Scientist: The target is an RNA 3'-terminal phosphate cyclase-like protein from Neoptera.

Target sequence: MKPPLNHVLEYEGMLKKFILIDDGLELKVAKRGMAPEGGGEVRFKCPVRRTLKPVHLIDNGKINRVRGTVYAVRVSPAIANRVVDSAKGILLQFLPDIYIYTDHNKGAKSGKSPGFGVCLVAQTTNGVYYTAEAVSNPSGSTEAPSVPEEVGKLAAFRLLEEIYRGGCVDSTYQSLATVLMALAPKDVSKYLMGPLSPYTIQCLRHIKDFFGLTFKLETHKKTEDEEELNFGGPKVLTSCIGVGYINYSKKTI

Starting minibinder: SNGNDYFMRLIRIVIGIGILLFVFGSIFDDDEDYSSKIVISWPEDDDDPDSELWYNVVVDIDYDAKENTVEVTARQGGLVPKDMTDEEILELMN

Structure prediction before any mutation:
Amino acid sequence: MKPPLNHVLEYEGMLKKFILIDDGLELKVAKRGMAPEGGGEVRFKCPVRRTLKPVHLIDNGKINRVRGTVYAVRVSPAIANRVVDSAKGILLQFLPDIYIYTDHNKGAKSGKSPGFGVCLVAQTTNGVYYTAEAVSNPSGSTEAPSVPEEVGKLAAFRLLEEIYRGGCVDSTYQSLATVLMALAPKDVSKYLMGPLSPYTIQCLRHIKDFFGLTFKLETHKKTEDEEELNFGGPKVLTSCIGVGYINYSKKTI
Amino acid sequence: SNGNDYFMRLIRIVIGIGILLFVFGSIFDDDEDYSSKIVISWPEDDDDPDSELWYNVVVDIDYDAKENTVEVTARQGGLVPKDMTDEEILELMN
């Protein structure tokens, strides 16, 4: 049985760049829930760690595989297959090694509202992940029922957009990466990112206010050689000297 | 849409809290187990803070001092009235 690829892989990949020991991390989706009634449950378990390490992440590599999960809660399994086929139909034109799992939920192990959705993850040769998702409209809403093929296409286009933005971190986790850089040892960290989101920009302001730490932001212009080697649009090279946070738990190494 | 983001928001909340507790775990007393509950809520329409109904998530944070580990469990509720207090939400989800 293959493990879920979704946010577990992206979170694990990013976090491992900052830590020396990665045993004991666990994310479990106990129930999938859908709006409006919910009923989902997620569990995350982690050992407390003493220190982080500085990072030097400046080369995102090339996309070498795509994985994903289409989940269906209290709807026909045929809906999941339609979502898979439509997403793959878009992605096969651009990306290699595509495999999308299906996950059909019914009964006590699922939420109460029907629905479906998809999460897609692209992985690079350098251990970078990009994610995208799309979900059906909530049951009972005034909006038209979602068409499975349109949900699959939307997720695929969103993934391609994330890949175009590029960098060494997905836009969803940009801000968390900046927090980890700020907490790293008093040494230089560098992290190549795509265009910074408004949320990430606000996060950098809060880091300055709270830690007194200012990031260096350099617009990374492509050289002639990089145009052949890198895909996507403009990048921002972020760097800082961490504050050297130390977690003094008795049980950390 | 806002409703469709609800479950993915649950996952992101759990990961975010978990990573922060992973880094900042020294706030726990390393000789004692610890448990707490947090209610996180947002309007049904993210763009309208005056929405009458709000989504909610109950987050349980459990620290095991013997293992020096943190477990974060998020449970997704249904829509609740804007004026429902955190205490009332906790009783409903209990």
């Amino acid at each position: 049985m293959k493990p879920p690829l979704n946010h577990v892989l992206e979170y694990e990949g990013m976090l491992k760049k900052f830590i020396l020991i990665d045993d004991g991390l666990e994310l479990k989706v106990a129930k999938r829930g859908m709006a409006p009634e919910g009923g989902g449950e997620v569990r995350f378990k982690c050992p407390v760690r003493r220190t982080l390490k500085p990072v030097h992440l400046i080369d995102n590599g090339k996309i070498n595989r795509v994985r994903g999960t289409v989940y269906a809660v209290r709807v026909s399994p045929a809906i999941a297959n339609r979502v898979v086929d439509s997403a793959k139909g878009i992605l096969l034109q651009f990306l290699p090694d595509i495999y999308i799992y299906t996950d059909h939920n019914k009964g006590a192990k699922s939420g109460k509202s029907p629905g479906f959705g998809v999460c897609l993850v692209a992985q690079t040769t350098n251990g970078v992940y990009y994610t995208a998702e799309a979900v059906s409209n909530p049951s009972g809403s005034t909006e038209a029922p979602s068409v499975p093929e349109e949900v699959g296409k939307l997720a695929a286009f969103r993934l391609l957009e994330e890949i175009y933005r590029g960098g060494c971190v997905d836009s969803t986790y940009q801000s968390l990466a900046t927090v980890l850089m700020a907490l790293a040892p008093k040494d230089v960290s560098k992290y190549l990112m795509g265009p910074l989101s408004p949320y990430t920009i606000q996060c950098l302001r809060h880091i300055k206010d709270f830690f007194g730490l200012t990031f260096k932001l350099e617009t990374h212009k492509k050289t002639e050689d990089e145009e052949e080697l890198n895909f996507g649009g403009p990048k921002v090279l972020t760097s800082c000297i961490g504050v050297g946070y130390i977690n003094y738990s008795k049980k950390t190494i | 849409s806002n409703g469709n983001d609800y479950f993915m928001r649950l996952i992101r909340i759990v990961i975010g809290i978990g990573i922060l507790l992973f880094v900042f775990g020294s706030i726990f007393d390393d000789d004692e187990d610890y448990s707490s509950k947090i209610v996180i809520s947002w309007p049904e329409d993210d763009d309208d803070p005056d929405s009458e109904l709000w989504y909610n998530v109950v987050v349980d944070i459990d620290y095991d001092a013997k293992e020096n580990t943190v477990e974060v469990t998020a449970r997704q509720g249904g829509l609740v009235p804007k004026d429902m207090t955190d205490e009332e939400i906790l009783e409903l989800m209990n």

Colleague: All structures and binding changes here are computational predictions, not experimental observations.

Scientist: What does D to A at position 30 do? That binder loop residue forms a salt bridge with target K250.

Colleague: Predicted binding is about the same. Alanine makes no lasting contact, so the bridge seems dispensable.

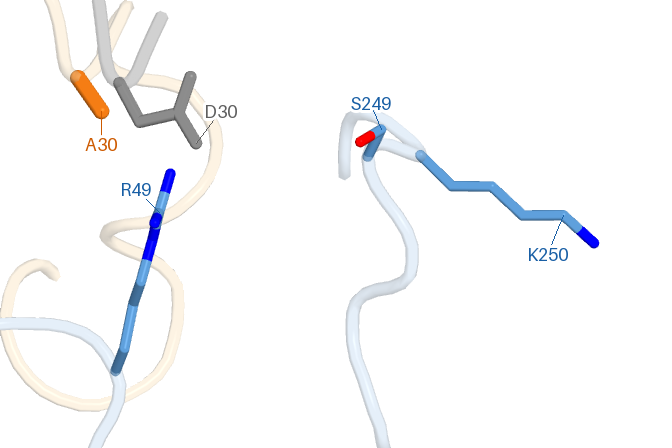
D to A at position 30 near target R49, S249 and K250, with the old side chain gray, the new orange and target residues blue. These views use one predicted model apiece and draw its polar contacts as dashes; the text goes by what most predictions agree on, which may be fewer bonds.

Scientist: And T to M at position 69, a strand residue resting against target C46 and P47?

Colleague: It scores level with the parent sequence. Methionine also reaches target G24 and K45, without evident benefit.

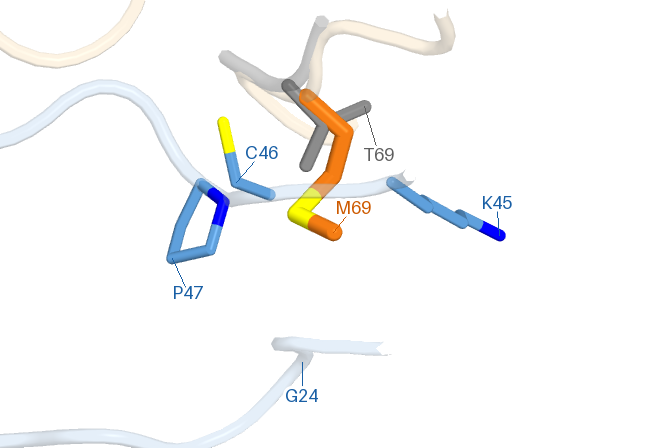
T to M at position 69, with target G24, K45, C46 and P47.

Scientist: What about V to S at position 72, whose backbone pairs with target F44?

Colleague: Predicted affinity hardly moves. Serine keeps the pairing, which probably matters more than the side chain.

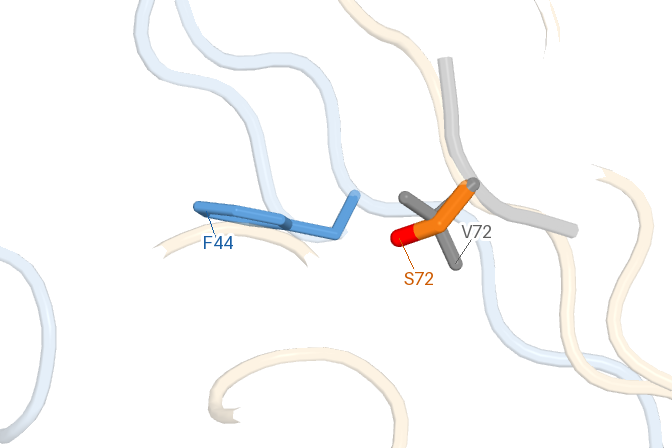
V to S at position 72, beside target F44.

Scientist: Take F to Y at position 7, R to P at 75 and L to N at 79. Binder F7 nestles among target residues including V29, K31 and V42, R75 meets target E41, and L79 grazes target P36.

Colleague: Predicted binding is far weaker, and no reliable bound structure emerges. Proline might disrupt the binder's strand, or the tyrosine hydroxyl might fit poorly, but the effects can't be separated.

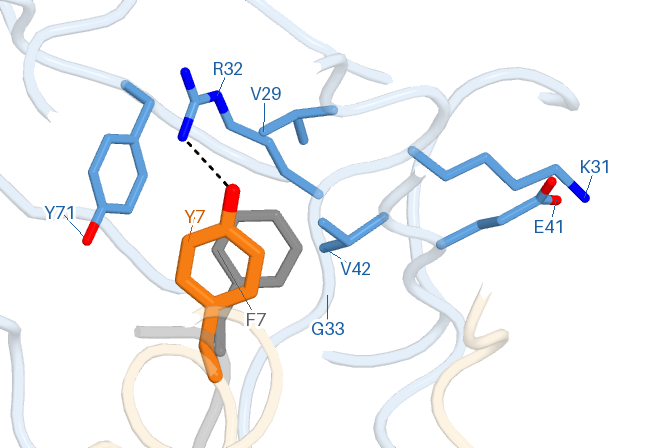
F to Y at position 7, with target V29, K31, R32 and V42.

Scientist: And N to Q at position 68, which pairs with target V48's backbone?

Colleague: It is computed to be neutral. The pairing persists, and a new hydrogen bond to target R49 apparently adds little.

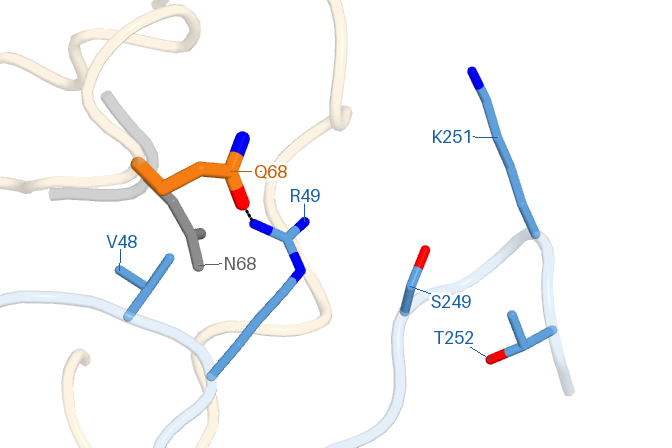
N to Q at position 68, near target V48 and R49.

Scientist: How about G to I at position 78, in a loop skimming target P36 and E37?

Colleague: Predicted affinity falls. Isoleucine leans on target E37, while binder F7 loses target G33 and binder Y55 loses target A35. Its branched bulk may displace this target loop.

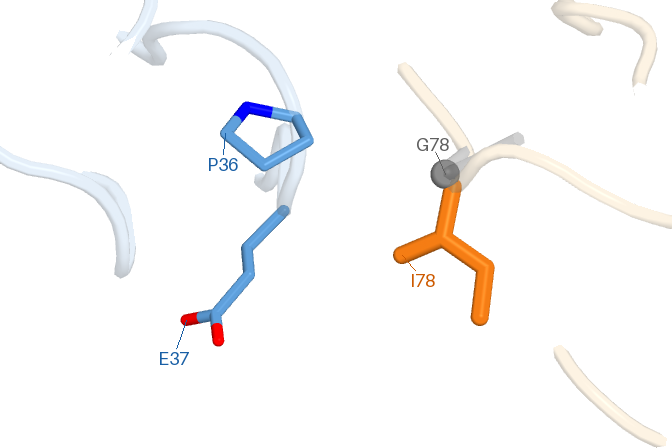
G to I at position 78, beside target P36 and E37.

Scientist: And G to H at position 16, a helix site with no lasting target contact?

Colleague: This mutant is predicted to bind more tightly and becomes the parent sequence. Histidine lies against target Y173 and L176, plausibly filling space that glycine leaves empty. It may also steady the helix.

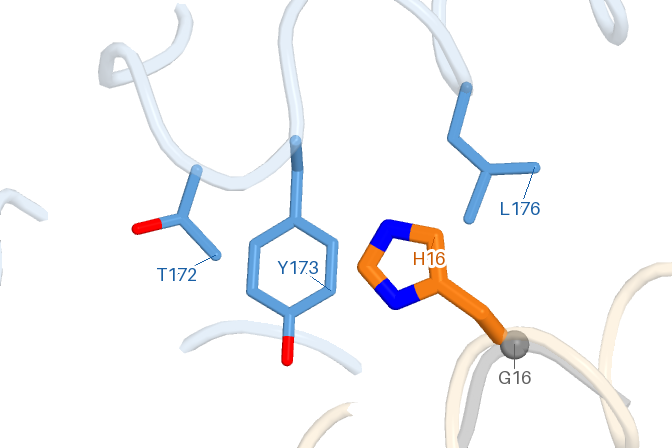
G to H at position 16, with target T172, Y173 and L176.

Scientist: What about V to L at position 14 with G to Y at 77? The valine touches target V42 and F44, and the glycine brushes target P36 through G38.

Colleague: The pair is computed to be unfavorable. Leucine adds target R43, while tyrosine only grazes target E37. Either larger residue might strain the neighboring strand pairing.

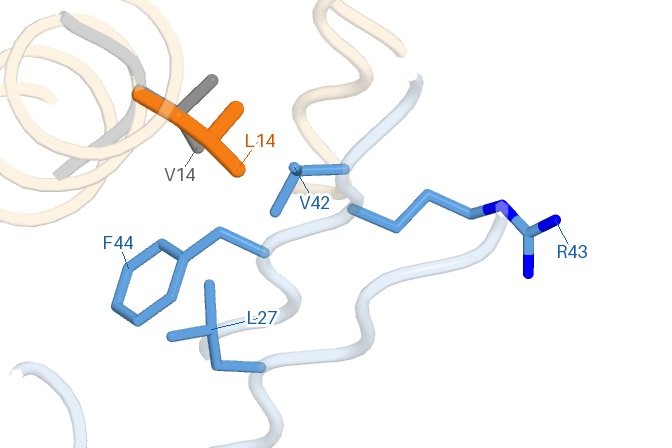
V to L at position 14, near target V42, R43 and F44.

Scientist: And G to P at position 78, the glycine skimming target P36 and E37?

Colleague: Predicted binding is essentially unchanged. Proline contacts target E37, as isoleucine does, but its compact ring may be easier to accommodate.

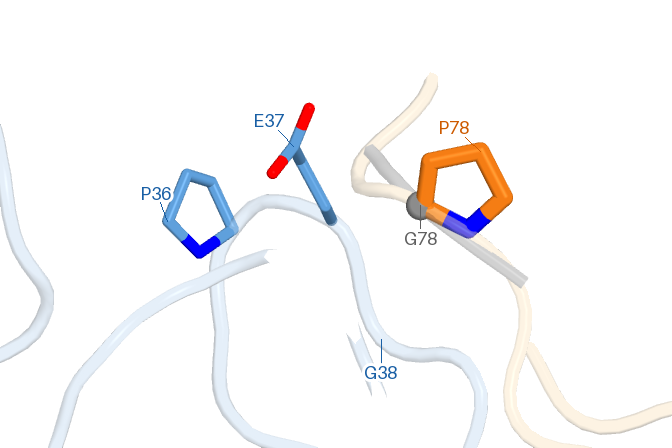
G to P at position 78, beside target P36, E37 and G38.

Scientist: Consider F to I at position 7, F to W at 22 and D to K at 31. Binder F7 touches target V29, R32, G40 and V42; F22 meets target I19, C46, R49 and L52; D31 grazes target K251.

Colleague: The mutant scores about even with the parent sequence, which stays. Isoleucine retains target V29 and V42, tryptophan adds target V48 and a hydrogen bond to P47's backbone, and lysine has no steady partner. Both hydrophobic sites seem adaptable, though opposing effects could cancel.

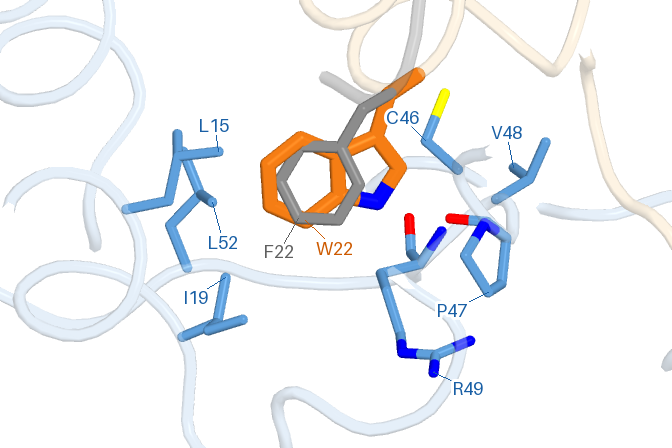
F to W at position 22, among target I19, C46, P47 and V48.

Scientist: What of F to L at position 24 with A to G at 74? The phenylalanine rests on target L183 and Y245, and the alanine pairs with target V42's backbone.

Colleague: Predicted affinity rises, and both replacements carry forward. Each keeps the same partners, so those contacts don't explain the gain, and neither earns the credit alone.

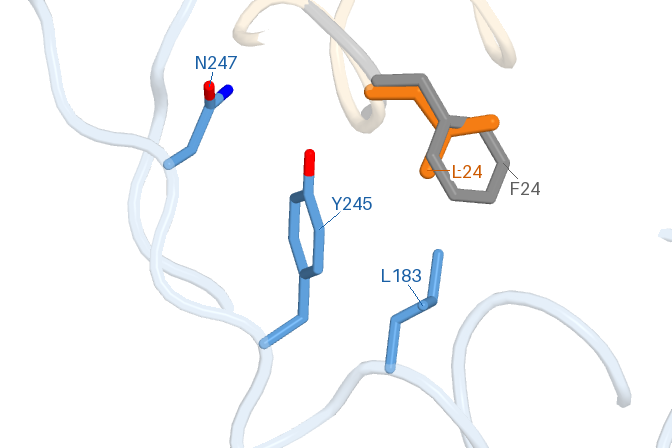
F to L at position 24, with target L183, Y245 and N247.

Scientist: And F to Q at position 28, a loop residue lightly touching target V48?

Colleague: That scores below the parent sequence. Glutamine makes no steady contact, and binder S26 loses hydrogen bonds to target Y245 and N247. The ring may help position this loop.

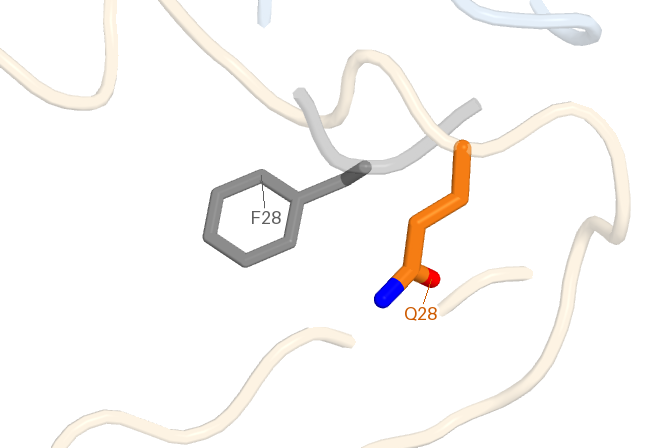
F to Q at position 28, with the old binder overlaid on the new pose.

Scientist: How about L to W at position 21 with Q to Y at 76? The leucine brushes target V48. The glutamine pairs with target G39 and G40, and its side chain also bonds to G40's backbone.

Colleague: Predicted binding is weaker. Tryptophan makes only glancing contacts. Tyrosine keeps the pairing and adds target G33 and M34, but lacks the side-chain bond, which may contribute.

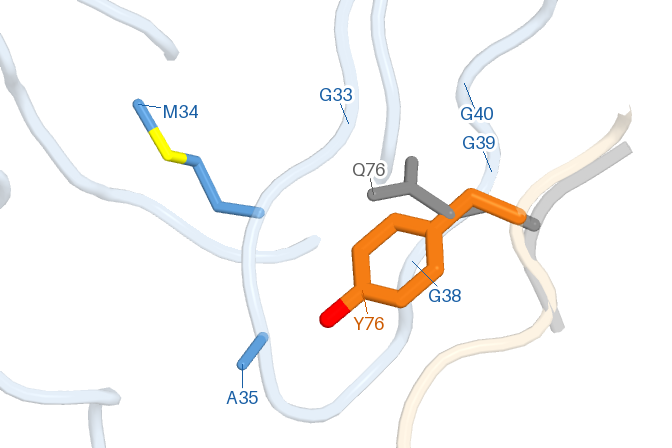
Q to Y at position 76, near target G33, M34, G39 and G40.

Scientist: Take D to N at position 5, F to M at 22 and S to D at 26. Binder D5 contacts target Y71, E133 and V135; F22's target neighbors include I19, L25 and C46; S26 bonds to target Y245 and N247.

Colleague: Together they are computed to be favorable, and all enter the parent sequence. Asparagine hydrogen-bonds to target E133, methionine trades target L25 for L15, and aspartate bonds to target Y248's backbone instead of Y245. Removing a negative charge beside E133 may help, though no mutant isolates it.

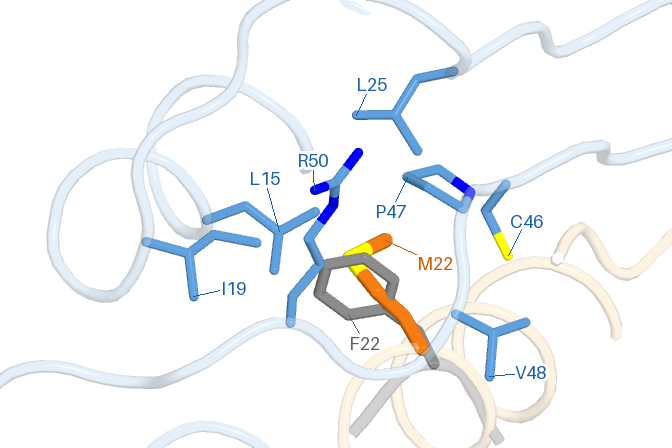
F to M at position 22, among target L15, I19, L25 and C46.

Scientist: And N to D at position 2, F to Q at 28 and E to Y at 71? Binder N2 grazes target R158, F28 now contacts target V48 and R49, and E71 skims target R43 through K45.

Colleague: Predicted affinity falls. Tyrosine settles against target R43 and K45, aspartate remains peripheral, and glutamine loses both of F28's partners. That replacement is a plausible cause, being unfavorable alone in the earlier parent sequence.

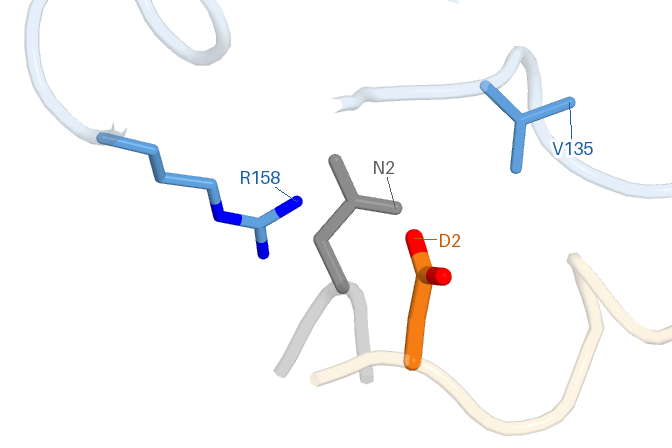
N to D at position 2 near target V135 and R158, with the old binder overlaid on the new pose.

Scientist: What about N to S at position 5, V to Y at 23 and K to Q at 66? Binder N5 bonds to target Y71 and E133, V23 sits among target L52, L180 and L183, and K66 brushes target K251.

Colleague: This mutant is predicted to bind more weakly. Serine loses target Y71, tyrosine touches target T51 and L52 but leaves the other leucines, and glutamine still brushes K251. Tyrosine may be too large there, though the cause isn't isolated.

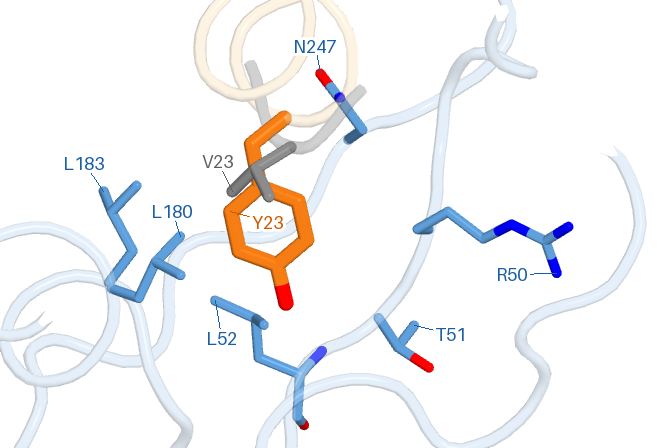
V to Y at position 23, with target T51, L52, L180 and L183.

Scientist: Which sequence ranks highest?

Colleague: The one carrying N5, H16, M22, L24, D26 and G74, whose predicted binding is far stronger than the start's: SNGNNYFMRLIRIVIHIGILLMVLGDIFDDDEDYSSKIVISWPEDDDDPDSELWYNVVVDIDYDAKENTVEVTGRQGGLVPKDMTDEEILELMN

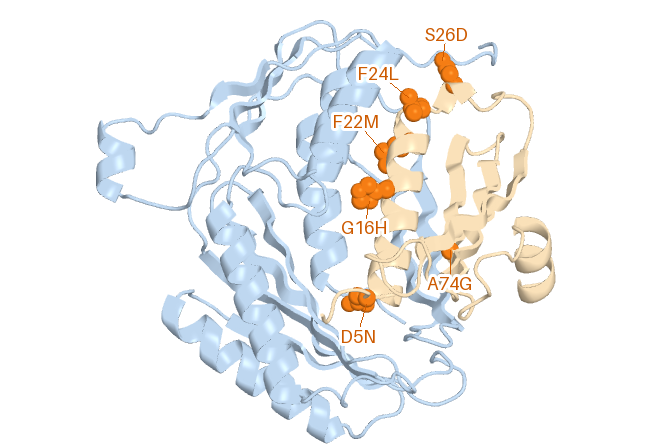
The final complex, with the target pale blue, the binder pale orange and side chains differing from the start as orange spheres.

Scientist: So what does this target want from a binder?

Colleague: The predictions favor a hydrophobic helix face, built from binder F7, I11, I15, I19, M22 and V23, beside a strand spanning positions 68 to 76 that pairs with the target's backbone. Binder H16, against target Y173 and L176, is the only replacement favorable on its own. Neutral N5 beside target E133, flexible M22, aliphatic L24, hydrogen-bonding D26 and small G74 are supported only in combinations.

They also favor keeping binder F28 and avoiding branched bulk at position 78. Less certainly, they argue against proline at 75, tyrosine at 7, 23, 76 or 77, and larger residues at 14 or 21. Extra contacts at 68 or 69 bring no clear predicted gain.